# Shaping a nanobody against the SecY-interacting protein Syd

The starting design is a 125-residue nanobody that lays all three of its complementarity-determining regions (CDRs) against the target, Syd. Every structure here is computed, and every statement about binding comes from a prediction rather than a measurement.

Target sequence: MEIKKELERYFKELMNVWETKYGTYPKVPWDAEMDPLLYLSNPDEEGYVYWKPVEKNKIDNFIEIQKELSMNIHDAIKEYFNSYWFLDIQGFYGIRLVTLEPVEPNKSIVEFIRIMKRYEESQGREFRYIQIGFVSPEDMALIFDNETGQILIENFETEEKEFFANSLVELINNLTVEQR

Starting nanobody: DVQLVESGGGLVQAGGSLRLSCAASGFTLINYYMYWGRQAPGKGREWVSGIRRYDGGTAYASSVKGRFTISRDNAKNTLYLQMNNLKPEDTALYYCAKNPGGYYSVILDDPLVYWGQGTQVTVSS

Backbone model:
């Protein structure tokens, strides 16, 4: 509920800023294979389509993946991926730009977690962190520590990790659409 | 130091094929959403194709779907665009892009998108 509430606040701010600056909803490249649930238009002559987030009414179940992985998935992750359907969103956390991982109607978070696990194992690493986005300008992974609920940033190339936020709620609460 | 170096462009007859390469250095390509864009003379930048990090999911502009194929070779840290059945309207400077965000938030004029310098494709009638 707290994560869903903060996402709602952020999406309202996002919609307001786009309306104010451009007189439109946010836009992305059109993808014919995307479930059109999020789309508000046909593609324009440059191949872009307007979209908005949609409240999610189907709840992904984590029981089977938790058995498969022999681990619990943190409740914050379950709430995050069960709150809204949305495409990429960007926001400022202080001076840093945060881009959050999309929640797409035709993709399963369970499959995404399985894919992340395979990737980490292919690199000889234990699966613990769930990537939820990126941080710029440093081009670092924004990762969720599934054991502690904390948010870290990781340099993809060196694998060095740095504390970023105490929780996913805190991260989203402090996310602003425009830099102050 | 992040670098994107495109190659493989050239002059080709309509109906022909080209394969573009984008050699990436200073970062690990699979960790990012990667895109091809193009800019025809006197026109704005146009998104062409993208490939998602990890699962390799692909997407295409309607004007190129079925003719172009994006792919990557992680061992070579290189992105590719196979272009078949080329048409004169495909004539443009083609460039690859590294985006810290997701595929769906890419606006070609987004200042956070890092671009290569491009490779020219010219399709004659």
């Amino acid at each position: 509920m707290e994560i869903k509430k903060e996402l709602e606040r952020y999406f309202k701010e996002l919609m307001n800023v786009w309306e104010t600056k451009y007189g439109t909803y946010p836009k992305v490249p059109w993808d014919a294979e995307m479930d059109p649930l999020l789309y508000l238009s046909n593609p324009d002559e440059e191949g872009y389509v307007y979209w908005k987030p949609v409240e999610k009414n189907k709840i992904d179940n984590f029981i089977e993946i938790q058995k498969e992985l022999s681990m619990n998935i943190h409740d914050a992750i379950k709430e995050y991926f069960n709150s809204y359907w949305f495409l990429d969103i960007q926001g400022f956390y202080g001076i840093r730009l945060v881009t959050l991982e999309p929640v797409e109607p035709n993709k399963s978070i369970v499959e995404f977690i399985r894919i992340m696990k395979r990737y980490e194992e292919s690199q000889g690493r234990e699966f613990r962190y769930i990537q939820i986005g990126f941080v710029s300008p440093e081009d670092m992974a924004l990762i969720f520590d599934n054991e502690t609920g904390q948010i870290l940033i990781e340099n993809f190339e060196t694998e060095e990790k740095e504390f970023f936020a105490n929780s996913l709620v805190e991260l989203i609460n402090n996310l602003t659409v425009e830099q102050r | 130091d992040v670098q994107l170096v495109e190659s493989g462009g050239g002059l080709v007859q309509a109906g022909g094929s080209l394969r573009l390469s984008c050699a990436a250095s200073g970062f690990t390509l699979i960790n990012y959403y990667m895109y091809w864009g193009r800019q025809a003379p006197g026109k704005g930048r146009e998104w062409v194709s993208g490939i998602r990090r990890y699962d390799g999911g692909t997407a295409y502009a309607s004007s190129v779907k079925g003719r172009f194929t994006i792919s990557r070779d992680n061992a070579k840290n290189t992105l590719y665009l196979q272009m078949n059945n080329l048409k004169p309207e495909d004539t443009a400077l083609y460039y690859c892009a590294k985006n810290p965000g997701g595929y769906y938030s890419v606006i070609l004029d987004d200042p956070l998108v890092y671009w290569g310098q491009g490779t020219q494709v010219t399709v004659s009638s």

Residues are numbered sequentially along each chain, not by an antibody scheme. CDR1 lies against Syd's helical Tyr119, strand residue Phe134 and loop residue Phe156. CDR2 forms salt bridges with the target's Glu101, Glu104 and Lys107, while CDR3 reaches its Val28, Asp88, Phe134 and Asp139. The framework adds contacts between target Pro29 and Glu33.

Each mutant is built from and compared with the reference, the best design so far.

## 1. Asn31→Arg

Asn31→Arg in CDR1 is predicted to strengthen binding. The asparagine hydrogen-bonds to target Tyr119 and rests against Phe156. Arginine lies along Syd's Tyr119, hydrogen-bonds to its Gln131 and forms a salt bridge with its Glu154. This long, charged reach apparently outweighs the loss of hydrogen bonds between binder Thr28 and target Glu157. The mutant becomes the reference.

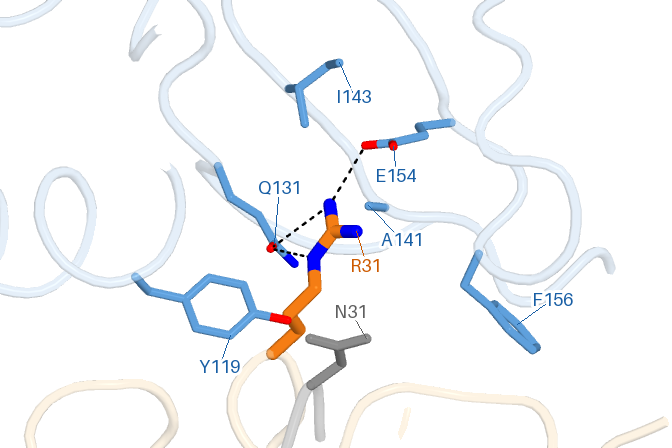
Asn31→Arg, with the old side chain gray, the new one orange, and target residues including Tyr119, Gln131 and Glu154 blue. In every panel, a dashed line is a polar contact in that particular model; the description keeps to bonds found in a majority of the models.

## 2. Tyr103→Arg

Tyr103→Arg in CDR3 leaves predicted binding about the same. The tyrosine has no steady partner in this reference, whereas arginine pairs with target Asp31 and Glu104 and makes a backbone hydrogen bond to Asp88. The new salt bridges may only repay the cost of stripping water from the charges. Tyrosine stays.

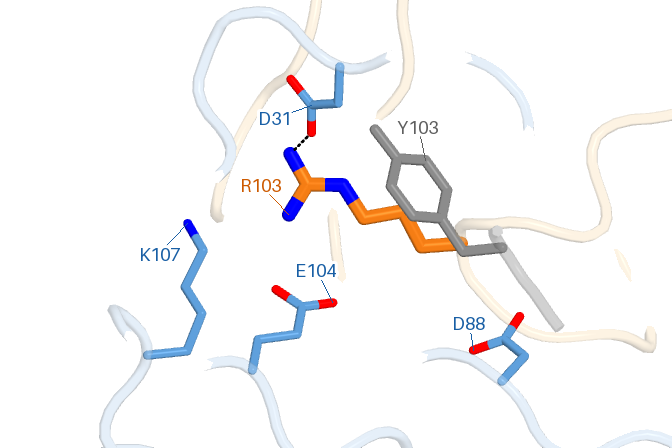
Tyr103→Arg near target Asp31, Asp88 and Glu104.

## 3. Arg31→Phe

Arg31→Phe is predicted to weaken binding greatly. The mutant cannot be placed reliably on Syd, so its contacts are unknown. A phenyl ring can reproduce neither the salt bridge to target Glu154 nor side-chain hydrogen bonding to Gln131, and its bulk may fit poorly. Arginine is retained.

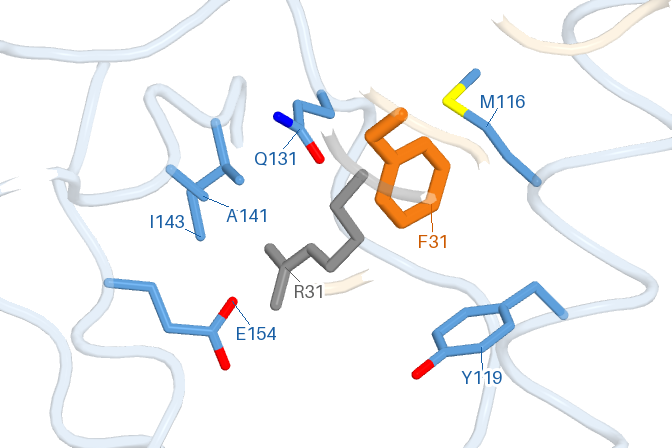
Arg31→Phe with target Tyr119, Gln131 and Glu154.

## 4. Phe27→Val

With Phe27→Val in CDR1, binding is predicted to strengthen. Either side chain rests on target Phe156. Elsewhere, binder Tyr103 regains a backbone hydrogen bond to target Asp88, while binder Val106 loosens from target Pro29. The smaller residue may let the nanobody settle differently, though the local contacts do not explain the gain. Val27 is carried forward.

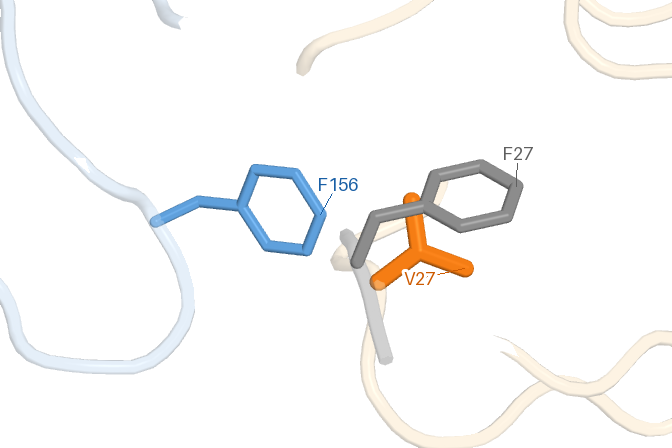
Phe27→Val beside target Phe156.

## 5. Arg52→His and Val106→Met

Together, Arg52→His in CDR2 and Val106→Met in CDR3 are predicted to weaken binding. Histidine gives up arginine's salt bridge to target Glu104 and only grazes Syd's Glu101 and Phe112. Methionine settles against target Pro29, which the valine merely brushes. The lost charge pair is a plausible cause, but the mutations are not separated. Neither is kept.

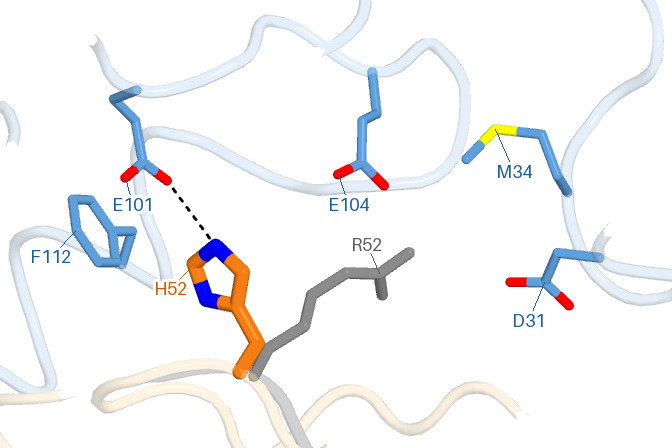
Arg52→His with target Glu101, Glu104 and Phe112.

## 6. Tyr104→Trp

Predicted binding is essentially unchanged by Tyr104→Trp in CDR3. Tyrosine touches the target's Val28, Met34, Leu87 and Asp88 and hydrogen-bonds to its Glu104. Tryptophan keeps only Val28 and Leu87. Binder Tyr103 loses its bond to target Asp88, while binder Tyr32 gains one to the backbone of target Asp139, perhaps compensating. The reference stands.

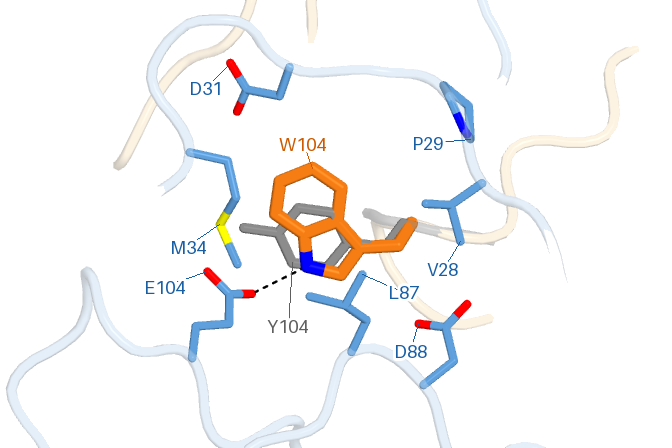
Tyr104→Trp among target Val28, Met34, Leu87 and Glu104.

## 7. Arg31→Ser

Arg31→Ser is predicted to weaken binding. Serine preserves the hydrogen bonding to target Gln131 and touches Phe156, but the salt bridge to Syd's Glu154 disappears. This suggests that hydrogen bonding alone does not account for arginine's advantage, and serine is discarded.

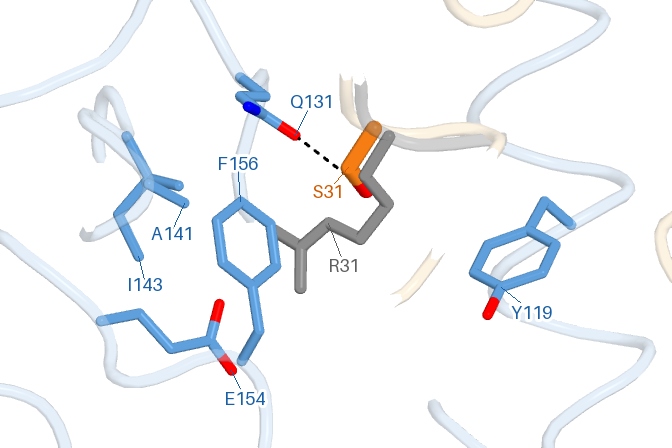
Arg31→Ser near target Gln131, Glu154 and Phe156.

## 8. Arg31→Asn

The reversion Arg31→Asn weakens predicted binding. Asparagine leans on target Phe156 and loses the links to Gln131 and Glu154. Binder Thr28 recovers its hydrogen bonds to target Glu157, apparently without making up the difference. Arginine stays: it is the only residue tried here that pairs with Syd's Glu154, which probably explains the preference.

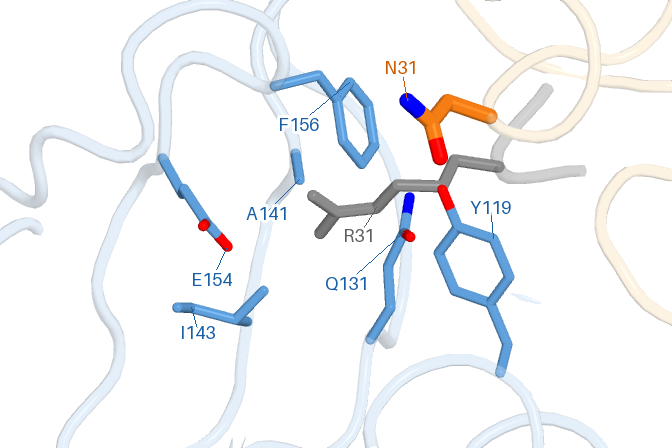
Arg31→Asn alongside target Gln131, Glu154 and Phe156.

## 9. Gly26→Pro and Ala59→Ser

Combining Gly26→Pro in CDR1 with Ala59→Ser in CDR2 makes little difference to predicted binding. Proline sits more closely against target Glu157, and serine against target Asp31, while binder Tyr104 loses touch with target Met34. Closer contact with these acidic loop residues, without a new polar bond, seems to offer little. Neither mutation is adopted.

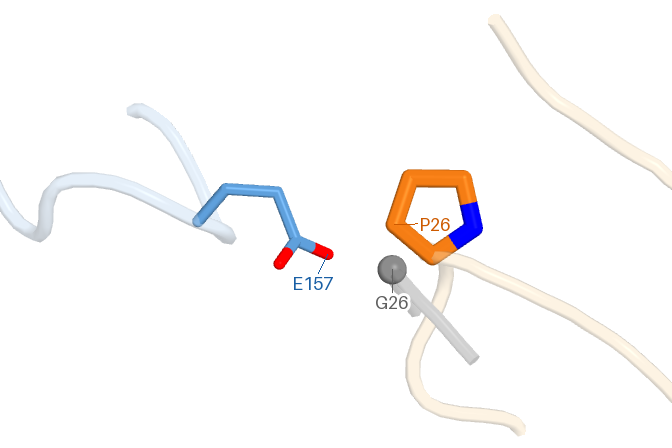
Gly26→Pro beside target Glu157.

## 10. Tyr32→Phe and Leu112→Tyr

Tyr32→Phe in CDR1 and Leu112→Tyr in CDR3 are jointly predicted to strengthen binding. Phenylalanine lacks the hydroxyl but keeps the ring contacts with target Phe134 and Phe156. Where leucine reaches only target Pro137, the larger tyrosine also covers Leu97 and Ser136. Binder Asp110 gains a hydrogen bond to target Gln90, and binder Val106 returns to target Pro29. Broader packing may help, although neither mutation can be credited alone. Both enter the reference.

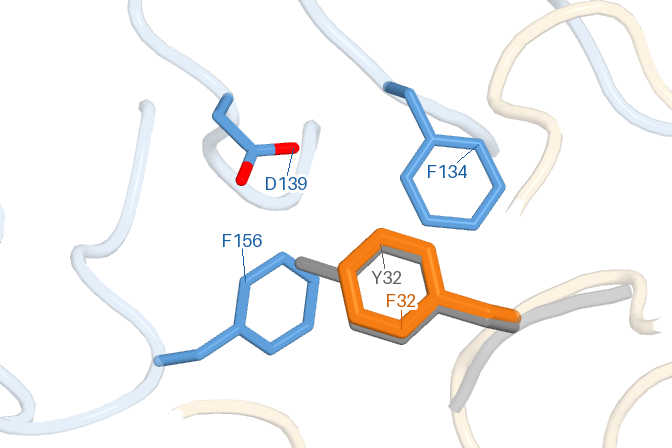
Tyr32→Phe with target Phe134, Asp139 and Phe156.

## 11. Tyr104→Ser and Ser105→Gly

The neighboring CDR3 mutations Tyr104→Ser and Ser105→Gly are predicted to strengthen binding. Serine surrenders the tyrosine's contacts with target Val28, Met34, Leu87, Pro102 and Glu104, and makes a backbone hydrogen bond to Syd's Asp88. Gly105, like the serine it replaces, only skims the target. Binder Asp55 also gains a salt bridge to target Lys107. A less bulky, more flexible loop may seat better, an inference that applies only to the pair. Both are carried forward.

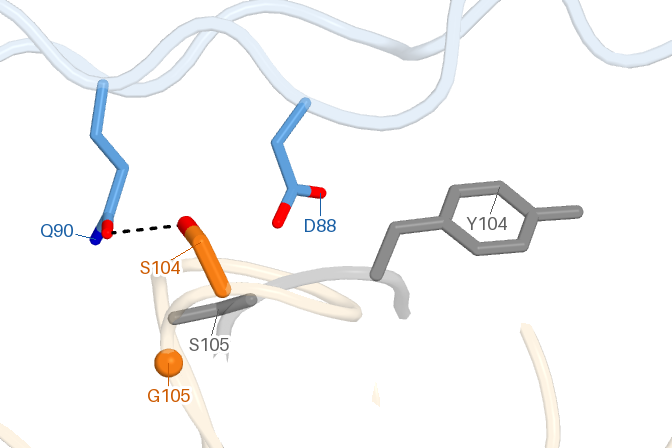
Tyr104→Ser and Ser105→Gly near target Asp88 and Gln90, with the old binder laid onto the new pose.

## 12. Arg52→Asn and Ala59→Lys

With Arg52→Asn and Ala59→Lys in CDR2, binding is predicted to weaken. Asparagine finds no steady partner, while lysine keeps alanine's contact with target Asp31 and takes over arginine's salt bridge to target Glu104. Binder Thr28 and Arg31 both lose their packing against target Tyr119. Supplying the charge from another position may shift the fit. The pair is rejected.

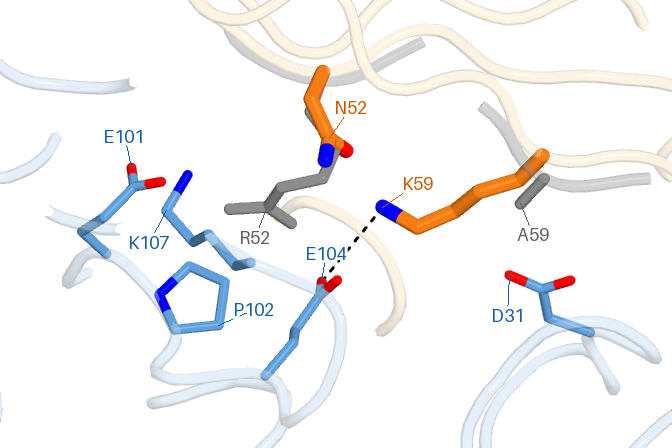
Arg52→Asn and Ala59→Lys with target Asp31, Glu101 and Glu104.

## 13. Val106→Thr

Val106→Thr in CDR3 weakens predicted binding. Valine rests on target Pro29, whereas threonine lies against Syd's Lys27 and Tyr48 instead. The side chains are similar in shape, so exchanging a methyl for a hydroxyl probably makes a poorer partner for the nonpolar proline ring. Valine remains.

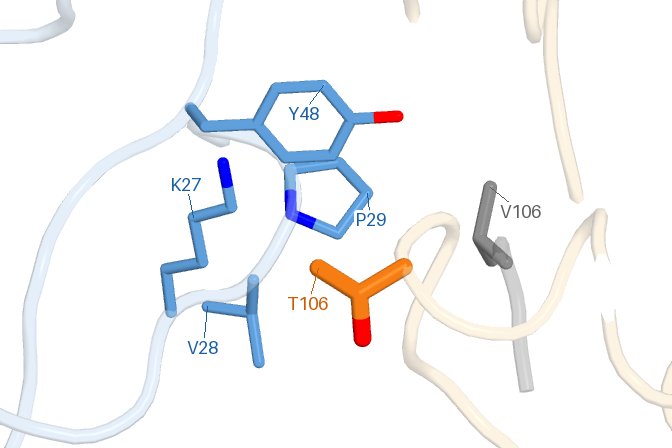
Val106→Thr among target Lys27, Pro29 and Tyr48.

## 14. Pro111→Glu

Pro111→Glu in CDR3 is predicted to weaken binding. Neither residue touches Syd consistently, and a new contact between binder Ser104 and target Val28 does not explain the loss. Proline, which is kept, may help hold the loop in shape by restricting its backbone.

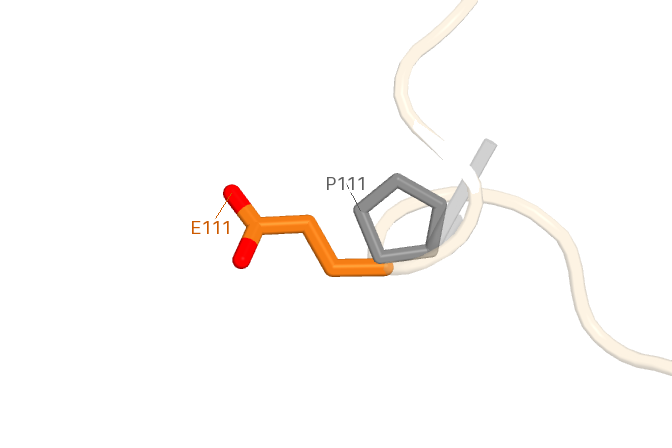
Pro111→Glu, with no target residue close enough to be drawn.

## 15. Ile30→Val and Val106→Ile

Ile30→Val in CDR1 with Val106→Ile in CDR3 is predicted to weaken binding sharply. The shortened residue 30 still meets target Tyr119, but the lengthened residue 106 leaves target Pro29 and only brushes Tyr48. These modest changes do not fully explain so large a loss, nor show which mutation causes it. Neither is kept.

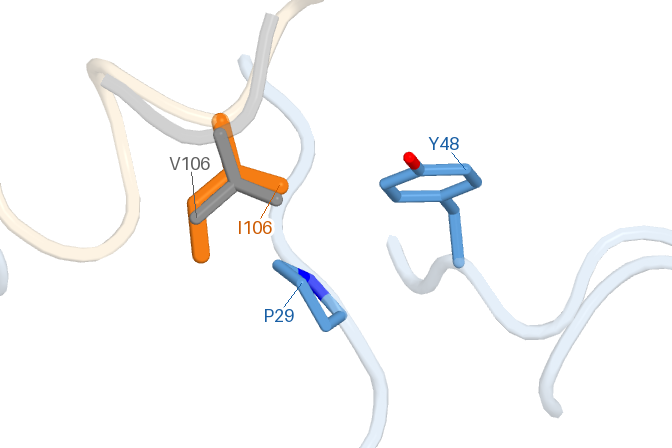
Val106→Ile near target Pro29 and Tyr48.

## The resulting design and what Syd wants

Mutant 11 is the best design, carrying Phe27→Val, Asn31→Arg, Tyr32→Phe, Tyr104→Ser, Ser105→Gly and Leu112→Tyr. It is predicted to bind far more strongly than the start, and its interface is modelled with moderate confidence.

Final nanobody: DVQLVESGGGLVQAGGSLRLSCAASGVTLIRFYMYWGRQAPGKGREWVSGIRRYDGGTAYASSVKGRFTISRDNAKNTLYLQMNNLKPEDTALYYCAKNPGGYSGVILDDPYVYWGQGTQVTVSS

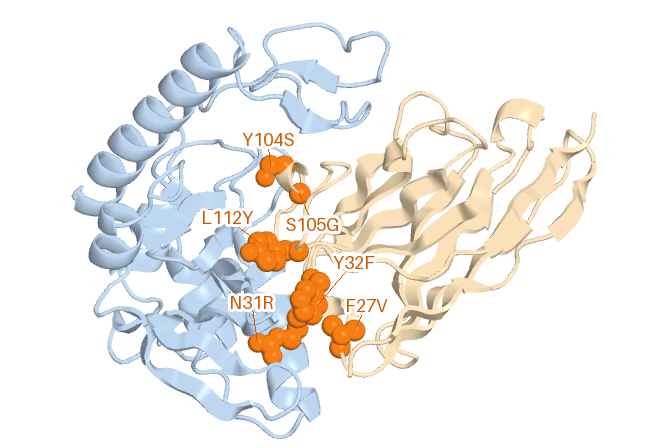
The final complex, with Syd pale blue, the nanobody pale orange and the side chains that differ from the start as orange spheres.

The predictions most clearly favor arginine at binder position 31, where it reaches Syd's Gln131 and Glu154. They also support keeping binder Arg52 opposite target Glu104, although it is replaced only in double mutants. The binder's Arg53, Asp55, Lys65 and Lys98 supply further salt bridges, and its Tyr54 lies along the target helix bearing Tyr119, but none of these is tested by mutation.

For packing, the favored binder has aromatic rings at 32 and 112, facing target Phe134 and Pro137 respectively, and small residues at 104 and 105 beside target Asp88. Each of these preferences rests on a paired change. Valine suits binder position 27 against target Phe156, and position 106 against target Pro29.

The predictions argue against short polar residues or phenylalanine at binder position 31, threonine at 106 and glutamate in place of Pro111. Larger residues at 106 also warrant caution, since both double mutants containing them weaken predicted binding.